Engineer: Which surface of the target does the binder cover?

Analyst: An exposed strand near the N-terminus of a GNAT family acetyltransferase from Paraliobacillus, and the helix beside it. The first strand of the 63-residue minibinder pairs with that exposed strand. All structures and effects of sequence changes here are inferred by computation, not measured.

Engineer: The target sequence is: MHDIFSISKATVDEAEYLVAVQVKAFQIDVAICGEGPPGYDSVDRQVEIIKSHLYYKITDENTIIGGFYLSRLDSGKYELIRLFVDPAYQRMGIGTMVLNYIEETFNDLEILELQASDFRKDNHAFYEKRGFSKVGEVQYAKDSFSYKYQKCSIQQI

The starting binder, our first template, is: MEEVIGAYFFITKDEEEFEEKFEKLEKKFEELKKQGKVKKSKWYSYRNKKGDLVLQAYLYYKE

Co-folded model of the target and the binder:
């Protein structure tokens, strides 16, 4: 039984907790690919990202249970670079609330872009169901790629 | 220019739990308002596709 969830800006003091959650959240990626996404397990790297990106924490009361960060690519165009949630809190609608938060927070948002690893079919379904369209693929290695997704604001025609 | 300084949300199937958590959150916002940290709030409530009661609230801070 969980309390009220919240989203707010992360601080550098919270990097170790954000790493701890990412290590849990990306265990499946390590099991499938042998590695997690860049910097997921590095406190120093997460401190750098908190300082240079729009980084948010997700909490259950006072416990960090997830996070996400974005960069501004261009006028009205944002990239959701990472979204992670403690496995114990997954499938509870948190991902949808994060997307709603992004749309509410960035009133100039016209395009939200992200990448989803090819092996995470659950992520493909999640984003497609919420109005994202696949617009390309990004190759990282011979057998490793991601789908690129975009969602356009429905208020911009 | 107003910026969202935070967001709160919960999901429940129980109307009593919804009312209890809604009141808890109202009290929290009132405290933040007294501290001068909140200019306004926006509140959204609805049922999701599974029929759950959802509350989302956003806080705005203006200098």
């Amino acid at each position: 039984m969980h309390d009220i969830f919240s989203i707010s800006k992360a601080t550098v003091d919270e990097a170790e907790y954000l790493v701890a959650v990412q290590v849990k959240a990306f265990q499946i990626d390590v099991a499938i690919c042998g590695e997690g996404p860049p910097g997921y397990d590095s406190v120093d790297r997460q401190v750098e990202i908190i300082k240079s990106h729009l980084y948010y924490k997700i909490t259950d009361e006072n416990t960090i249970i997830g996070g996400f960060y974005l960069s501004r690519l261009d006028s009205g165009k944002y990239e959701l670079i990472r979204l992670f949630v403690d496995p114990a809190y997954q499938r509870m609608g948190i991902g949808t609330m994060v997307l709603n938060y992004i749309e509410e927070t960035f009133n100039d948002l016209e395009i939200l872009e992200l990448q989803a690893s090819d092996f995470r079919k659950d992520n493909h379904a999640f984003y497609e169901k919420r109005g994202f369209s696949k617009v390309g693929e990004v190759q990282y290695a011979k057998d490793s790629f991601s789908y690129k997704y975009q969602k356009c604001s429905i208020q911009q025609i | 220019m107003e910026e969202v300084i935070g967001a709160y949300f919960f999901i429940t199937k129980d109307e009593e739990e919804f009312e209890e958590k809604f009141e808890k959150l109202e009290k929290k916002f009132e405290e933040l308002k007294k501290q001068g940290k909140v200019k306004k709030s926006k509140w959204y409530s609805y049922r999701n596709k599974k029929g759950d009661l959802v509350l989302q609230a956003y806080l705005y801070y203006k200098e």

True or false: changing binder Lys42 to Ala strengthens predicted binding.

Analyst: False; it gets much weaker, and no reliable complex emerges. Lys42, on the second strand, forms a salt bridge with target Glu104. Alanine has neither the charge nor the reach, which probably explains the loss.

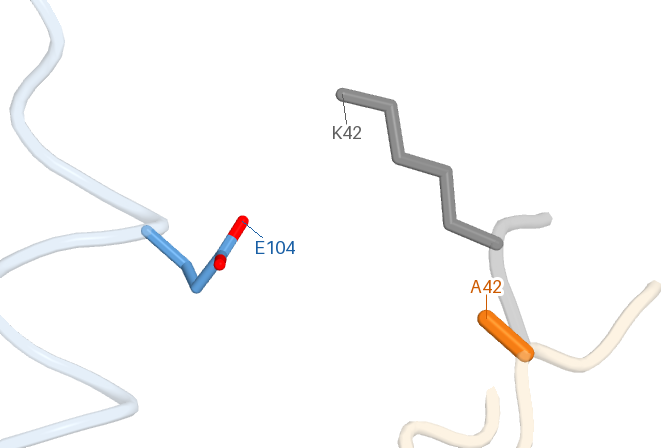
Lys42 to Ala near target Glu104, with the old side chain gray, the new one orange and target residues blue. The close-ups each come from a single predicted structure, whose polar contacts are dashed; the discussion ignores those that don't recur across predictions.

Engineer: Are Phe9 to Gln and Tyr58 to Phe together likely to harm binding?

Analyst: Yes, badly; the predicted placement becomes uncertain. Phe9, on the pairing strand, nestles among target Phe5, Ile7, Ile94 and Met97, a greasy patch ill suited to glutamine. Tyr58 lies against target Tyr101 and Glu104. Either substitution could contribute.

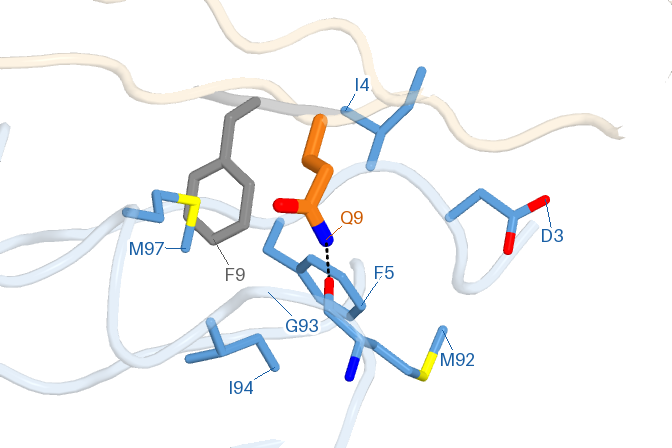
Phe9 to Gln, with target Phe5, Ile94 and Met97.

Engineer: Claim: Tyr8 to Ala with Lys24 to Glu binds better than the template. Agree?

Analyst: Disagree; predicted binding is far worse, with no dependable arrangement. Tyr8 covers target Ile4 and Ser6, while Lys24, on the helix, pairs with target Glu61. Lost packing and charge repulsion are both plausible causes.

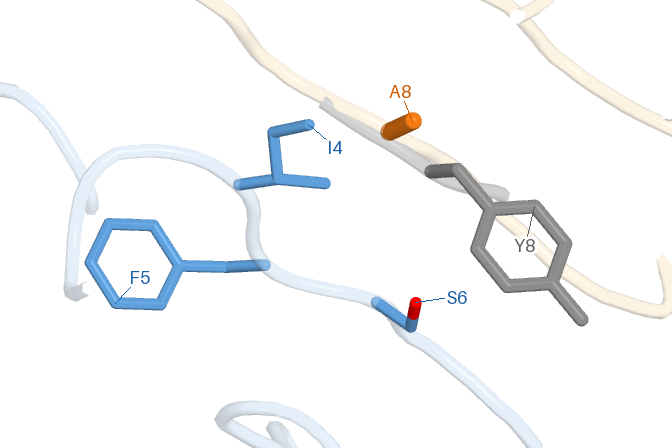
Tyr8 to Ala, with target Ile4, Phe5 and Ser6.

Engineer: Would Val4 to His with Tyr58 to Phe be worth keeping?

Analyst: Yes, predicted binding improves, making this the template. His4 gives up valine's contacts with the target helix, while Phe58 keeps tyrosine's and adds target Asn100. Binder Glu2 now reaches target Lys9, Tyr56 and Phe106, so a rearranged N-terminal loop may help.

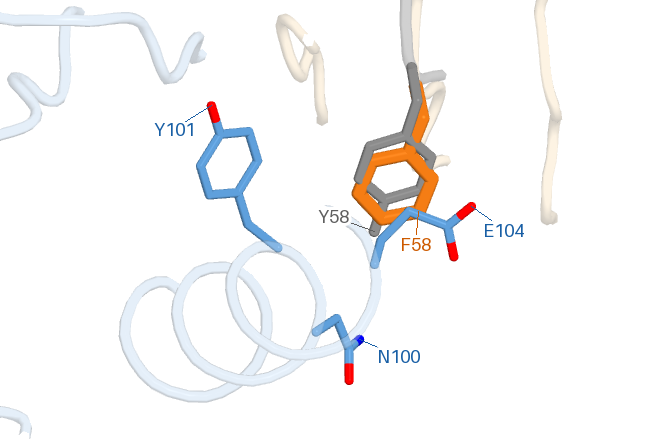
Tyr58 to Phe, with target Asn100, Tyr101 and Glu104.

Engineer: True or false: Phe9 to Tyr with Lys21 to Arg strengthens binding.

Analyst: False; the prediction is much weaker and the docking unreliable. Tyrosine brings a hydroxyl to the greasy patch, and arginine may disturb the hydrogen bonds from Lys21 to the backbone of target His2 and Asp3.

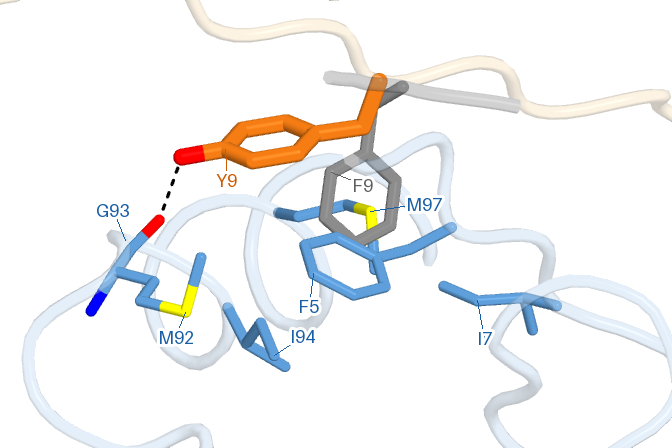
Phe9 to Tyr, with target Phe5, Ile7, Ile94 and Met97.

Engineer: Are Ile5 to Met and Phe9 to His likely to be harmful?

Analyst: Yes, severely, with no trustworthy complex predicted. Ile5, in the loop, rests on target Tyr101, Glu104 and Thr105. Methionine is more flexible and histidine more polar than what each replaces, so both packing sites may suffer.

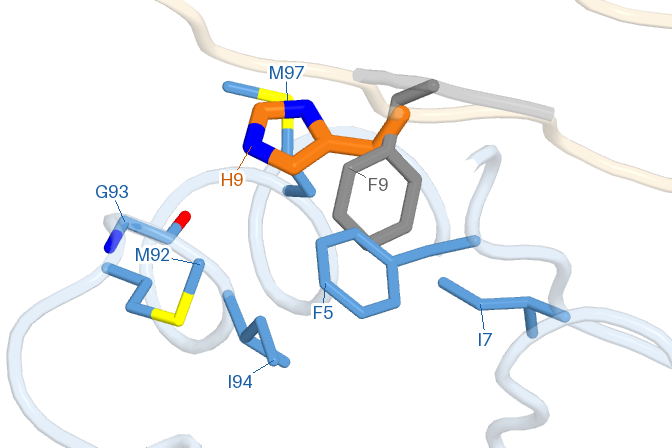
Phe9 to His laid onto the earlier design's pose, with target Phe5, Ile7, Ile94 and Met97.

Engineer: Claim: Tyr46 to Leu with Phe58 to Trp beats the template.

Analyst: Disagree; it is predicted to bind worse. Leu46 loses tyrosine's faint contact with the target helix. Trp58 still meets target Asn100 and Tyr101 but leaves Glu104, and two hydrogen bonds elsewhere vanish. The larger ring may fit poorly.

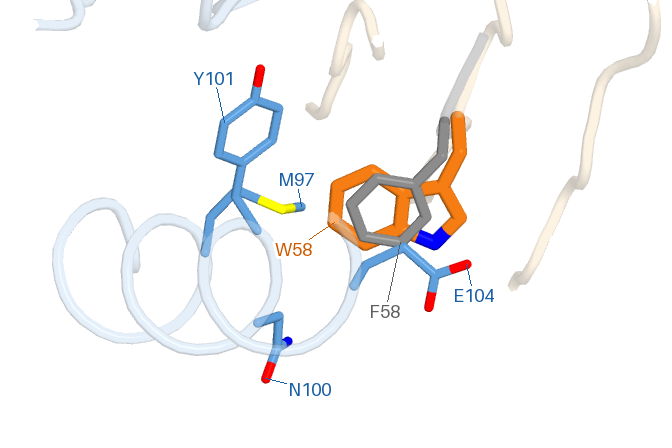
Phe58 to Trp, with target Asn100, Tyr101 and Glu104.

Engineer: Would Ala7 to Met be worth adopting?

Analyst: Yes, predicted binding improves, and it joins the template. Met7 keeps the backbone pairing with target Ile7 and the packing on Ile7 and Tyr101, and also reaches Met97. Filling that nonpolar space apparently outweighs a few contacts lost elsewhere.

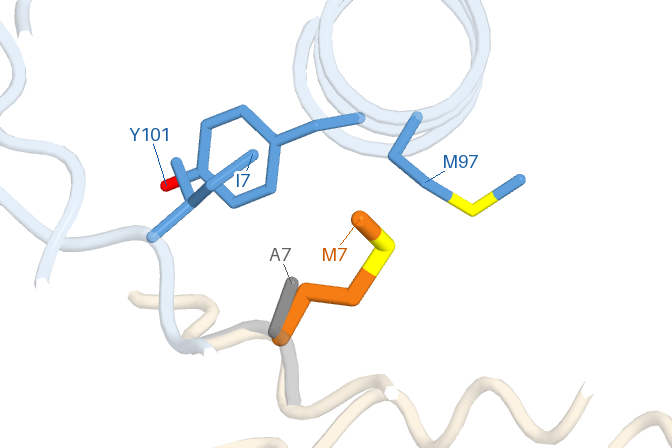
Ala7 to Met, with target Ile7, Met97 and Tyr101.

Engineer: True or false: Glu2 to Ile, Gly6 to Glu and Glu20 to Arg together strengthen binding.

Analyst: True, as predicted, and all three carry forward. Ile2 trades polar bonds to target Lys9 and Tyr56 for nonpolar contact with Leu54, keeping Phe106. Glu6 meets target Ser8, and Arg20 has no lasting contact. The credit can't be divided.

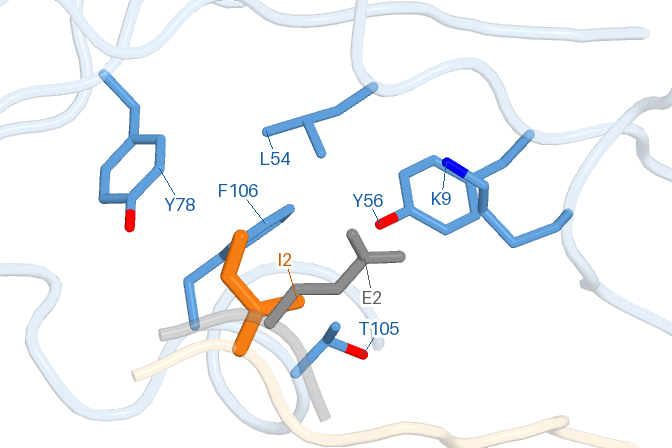
Glu2 to Ile, with target Lys9, Leu54, Tyr56 and Phe106.

Engineer: Is Phe9 to Tyr alone likely to be harmful?

Analyst: Yes, likely harmful. Tyr9 gains a hydrogen bond to the backbone of target Met92 but loses Ile7 and Ile94. Satisfying the hydroxyl seems to pull the ring from its hydrophobic seat.

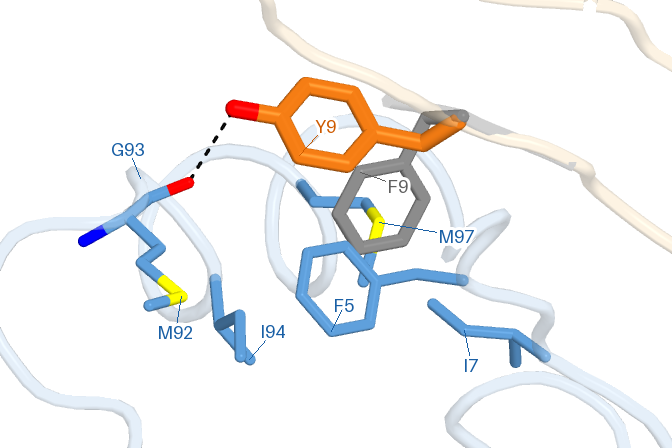
Phe9 to Tyr, with target Ile7, Met92 and Ile94.

Engineer: Claim: Ile5 to Asn with Lys24 to Tyr makes a better binder.

Analyst: Disagree; the prediction is about equal, so the template stays. Asn5 swaps some packing for hydrogen bonds to target Tyr101 and Thr105. Tyr24 loses salt bridges to target Asp3 and Glu61 but adds Met1. Gains and losses may cancel.

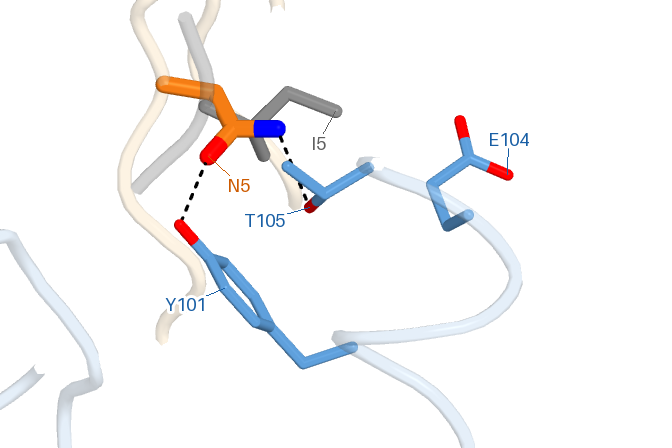
Ile5 to Asn, with target Tyr101, Glu104 and Thr105.

Engineer: Would Leu25 to Ala be worth keeping?

Analyst: No, predicted binding declines. Leu25, on the binder's helix, presses against target Ile4, which alanine only grazes. The shorter side chain might also support the binder's own fold less well.

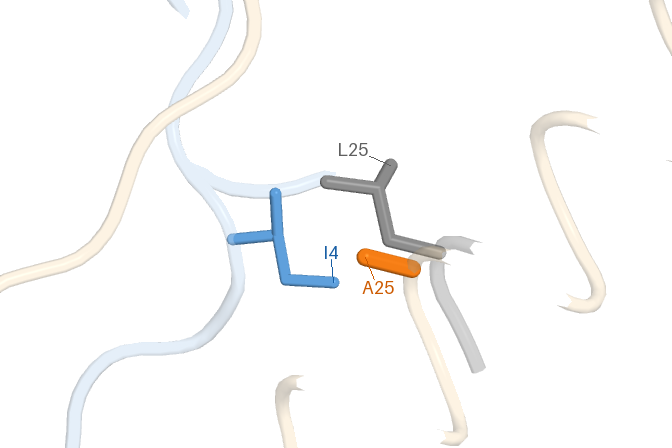
Leu25 to Ala, with target Ile4.

Engineer: True or false: Phe9 to Glu with Gln56 to His strengthens binding.

Analyst: False; predicted binding falls steeply. Glu9 keeps the backbone pairing but packs only against target Met97, placing a charge by a nonpolar patch. His56, on the third strand, loses glutamine's contact with Met97 and hydrogen bond to target Asn100.

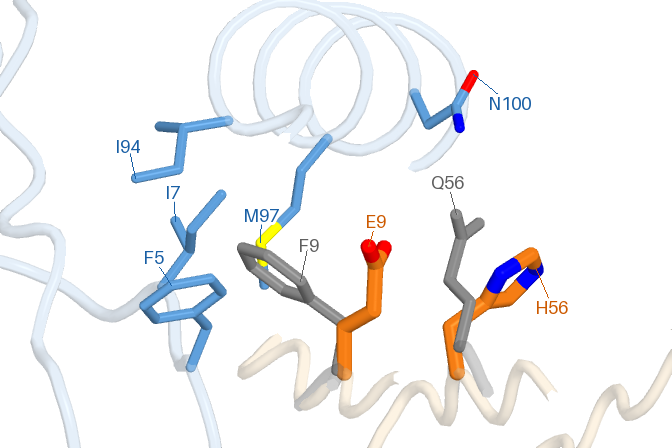
Phe9 to Glu and Gln56 to His, with target Phe5, Ile94, Met97 and Asn100.

Engineer: Is Lys33 to Glu likely to be harmful?

Analyst: No, likely neutral, and it isn't kept. Neither side chain at this helix position engages the target, presumably why reversing the charge matters little.

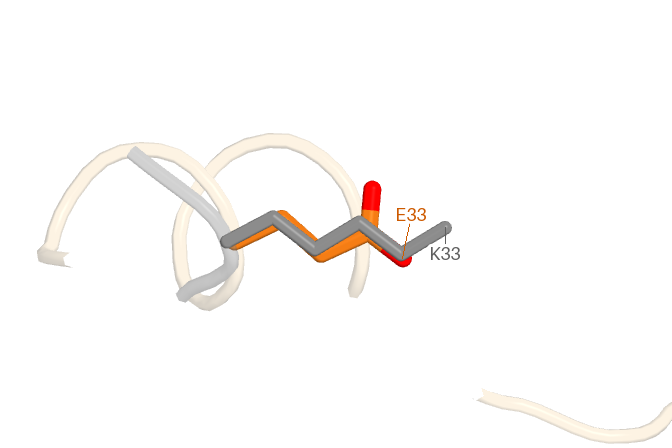
Lys33 to Glu, with no target residue close enough to draw.

Engineer: Claim: Glu6 to Val, Met7 to Leu and Lys21 to Glu together beat the template.

Analyst: Disagree; predicted binding is far worse, without a settled placement. Branched side chains may fit differently around target Ser8 and Met97, and Glu21 puts a negative charge where lysine lies beside target Asp3. No single cause is isolated.

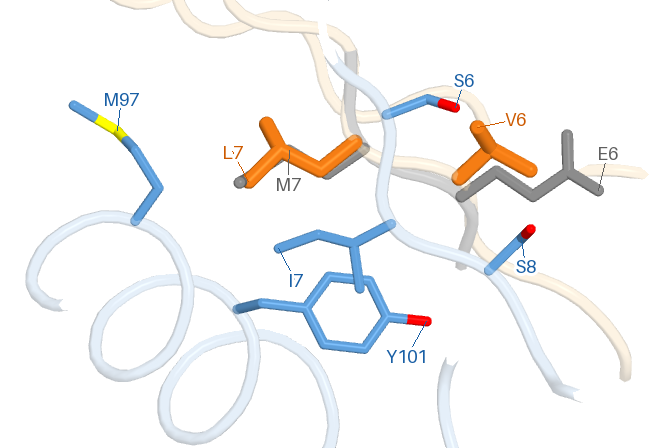
Met7 to Leu and Glu6 to Val, with target Ile7, Ser8, Met97 and Tyr101.

Engineer: Would Met7 to Glu with Tyr60 to Trp be worth adopting?

Analyst: No, predicted binding drops sharply and the complex is uncertain. Glutamate brings charge to methionine's nonpolar site, while tryptophan lacks the hydroxyl that Tyr60 offers target Glu104. Either could be costly.

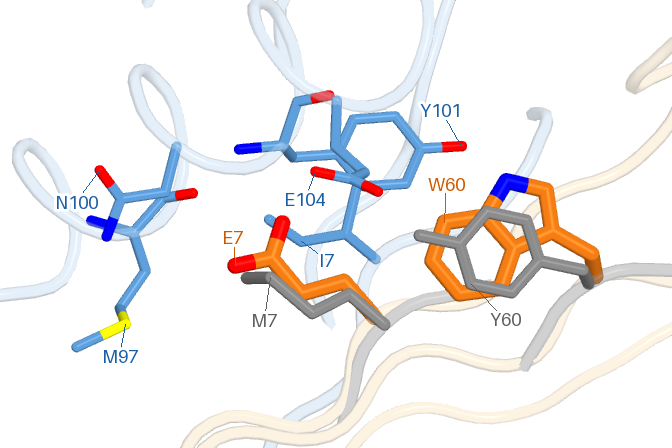
Met7 to Glu and Tyr60 to Trp laid onto the earlier design's pose, with target Ile7, Met97, Tyr101 and Glu104.

Engineer: True or false: Lys21 to Leu, Lys24 to Gly and Tyr60 to Phe strengthen binding.

Analyst: False; the prediction is much weaker, with no credible docking. Together they remove the groups that bond to target His2, Asp3, Glu61 and Glu104, and glycine may also loosen the binder's helix.

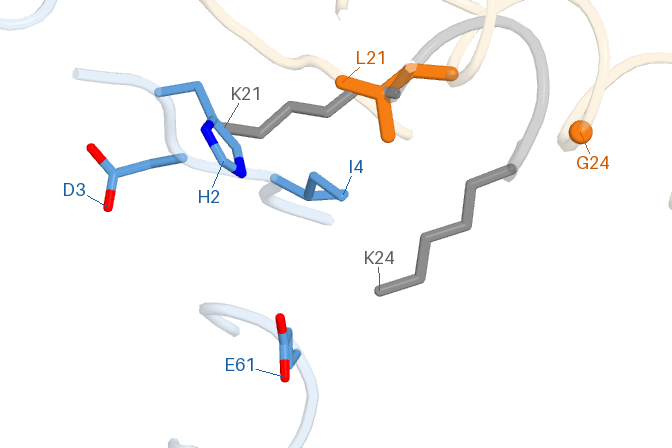
Lys21 to Leu and Lys24 to Gly, with target His2, Asp3, Ile4 and Glu61.

Engineer: Is Tyr46 to Arg likely to be harmful?

Analyst: No, likely neutral, and tyrosine stays. It only brushes target Met97 and Asn100 in this template, and arginine brushes Met97, so little seems at stake.

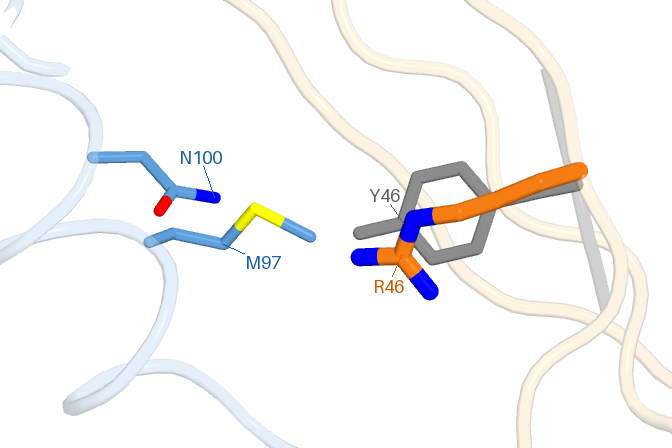
Tyr46 to Arg, with target Met97 and Asn100.

Engineer: Claim: Ile5 to Pro with Glu63 to Gln makes a better binder.

Analyst: Agree; predicted binding improves, and both are kept. Pro5 retains the backbone hydrogen bond to target Tyr101 and packs on Tyr101 and Thr105. Binder His4 now meets target Lys9 and Tyr56, though Leu25 leaves Ile4 and Ile2 leaves Leu54. Proline may stiffen the loop usefully, but Gln63, despite staying clear of the target, could contribute.

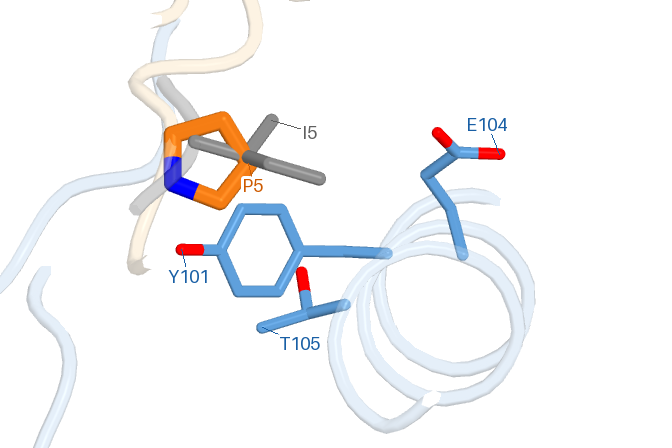
Ile5 to Pro, with target Tyr101, Glu104 and Thr105.

Engineer: Which design is best overall?

Analyst: The one from that round, predicted to bind far better than the start, with a confidently modelled interface: MIEHPEMYFFITKDEEEFERKFEKLEKKFEELKKQGKVKKSKWYSYRNKKGDLVLQAFLYYKQ

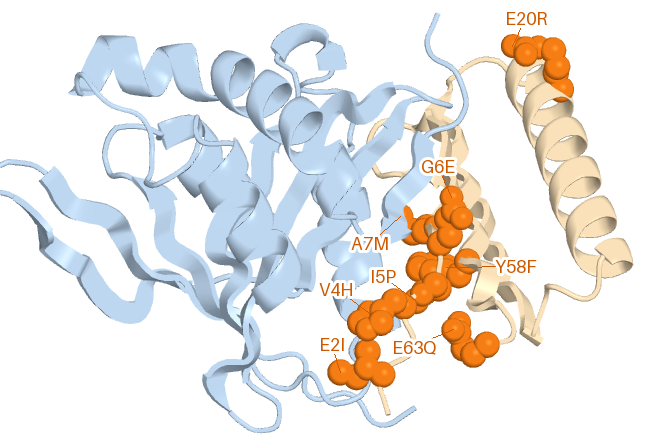
The whole final complex, target pale blue and binder pale orange, with side chains that differ from the start as orange spheres.

Engineer: So what does this target want from a binder?

Analyst: The predictions favor a strand paired with target Phe5 and Ile7, with binder Met7 and Phe9 filling the nonpolar surface toward Ile94, Met97 and Tyr101. Around that core, they favor Lys42 and the Tyr60 hydroxyl facing target Glu104, Phe58 against Tyr101, and Gln56 bonding to Asn100. Binder Tyr8, Lys21 and Lys24 cover the target's N-terminus, while a loop with Ile2, His4 and Pro5 reaches target Phe106, Tyr56 and Tyr101. Many of these preferences rest on combined substitutions.

They argue against polar or charged side chains at binder position 9, even tyrosine, and against trimming Lys42 or Leu25 to alanine. Less certainly, they disfavor tryptophan at 58 or 60 and acidic residues at 7, 21 or 24.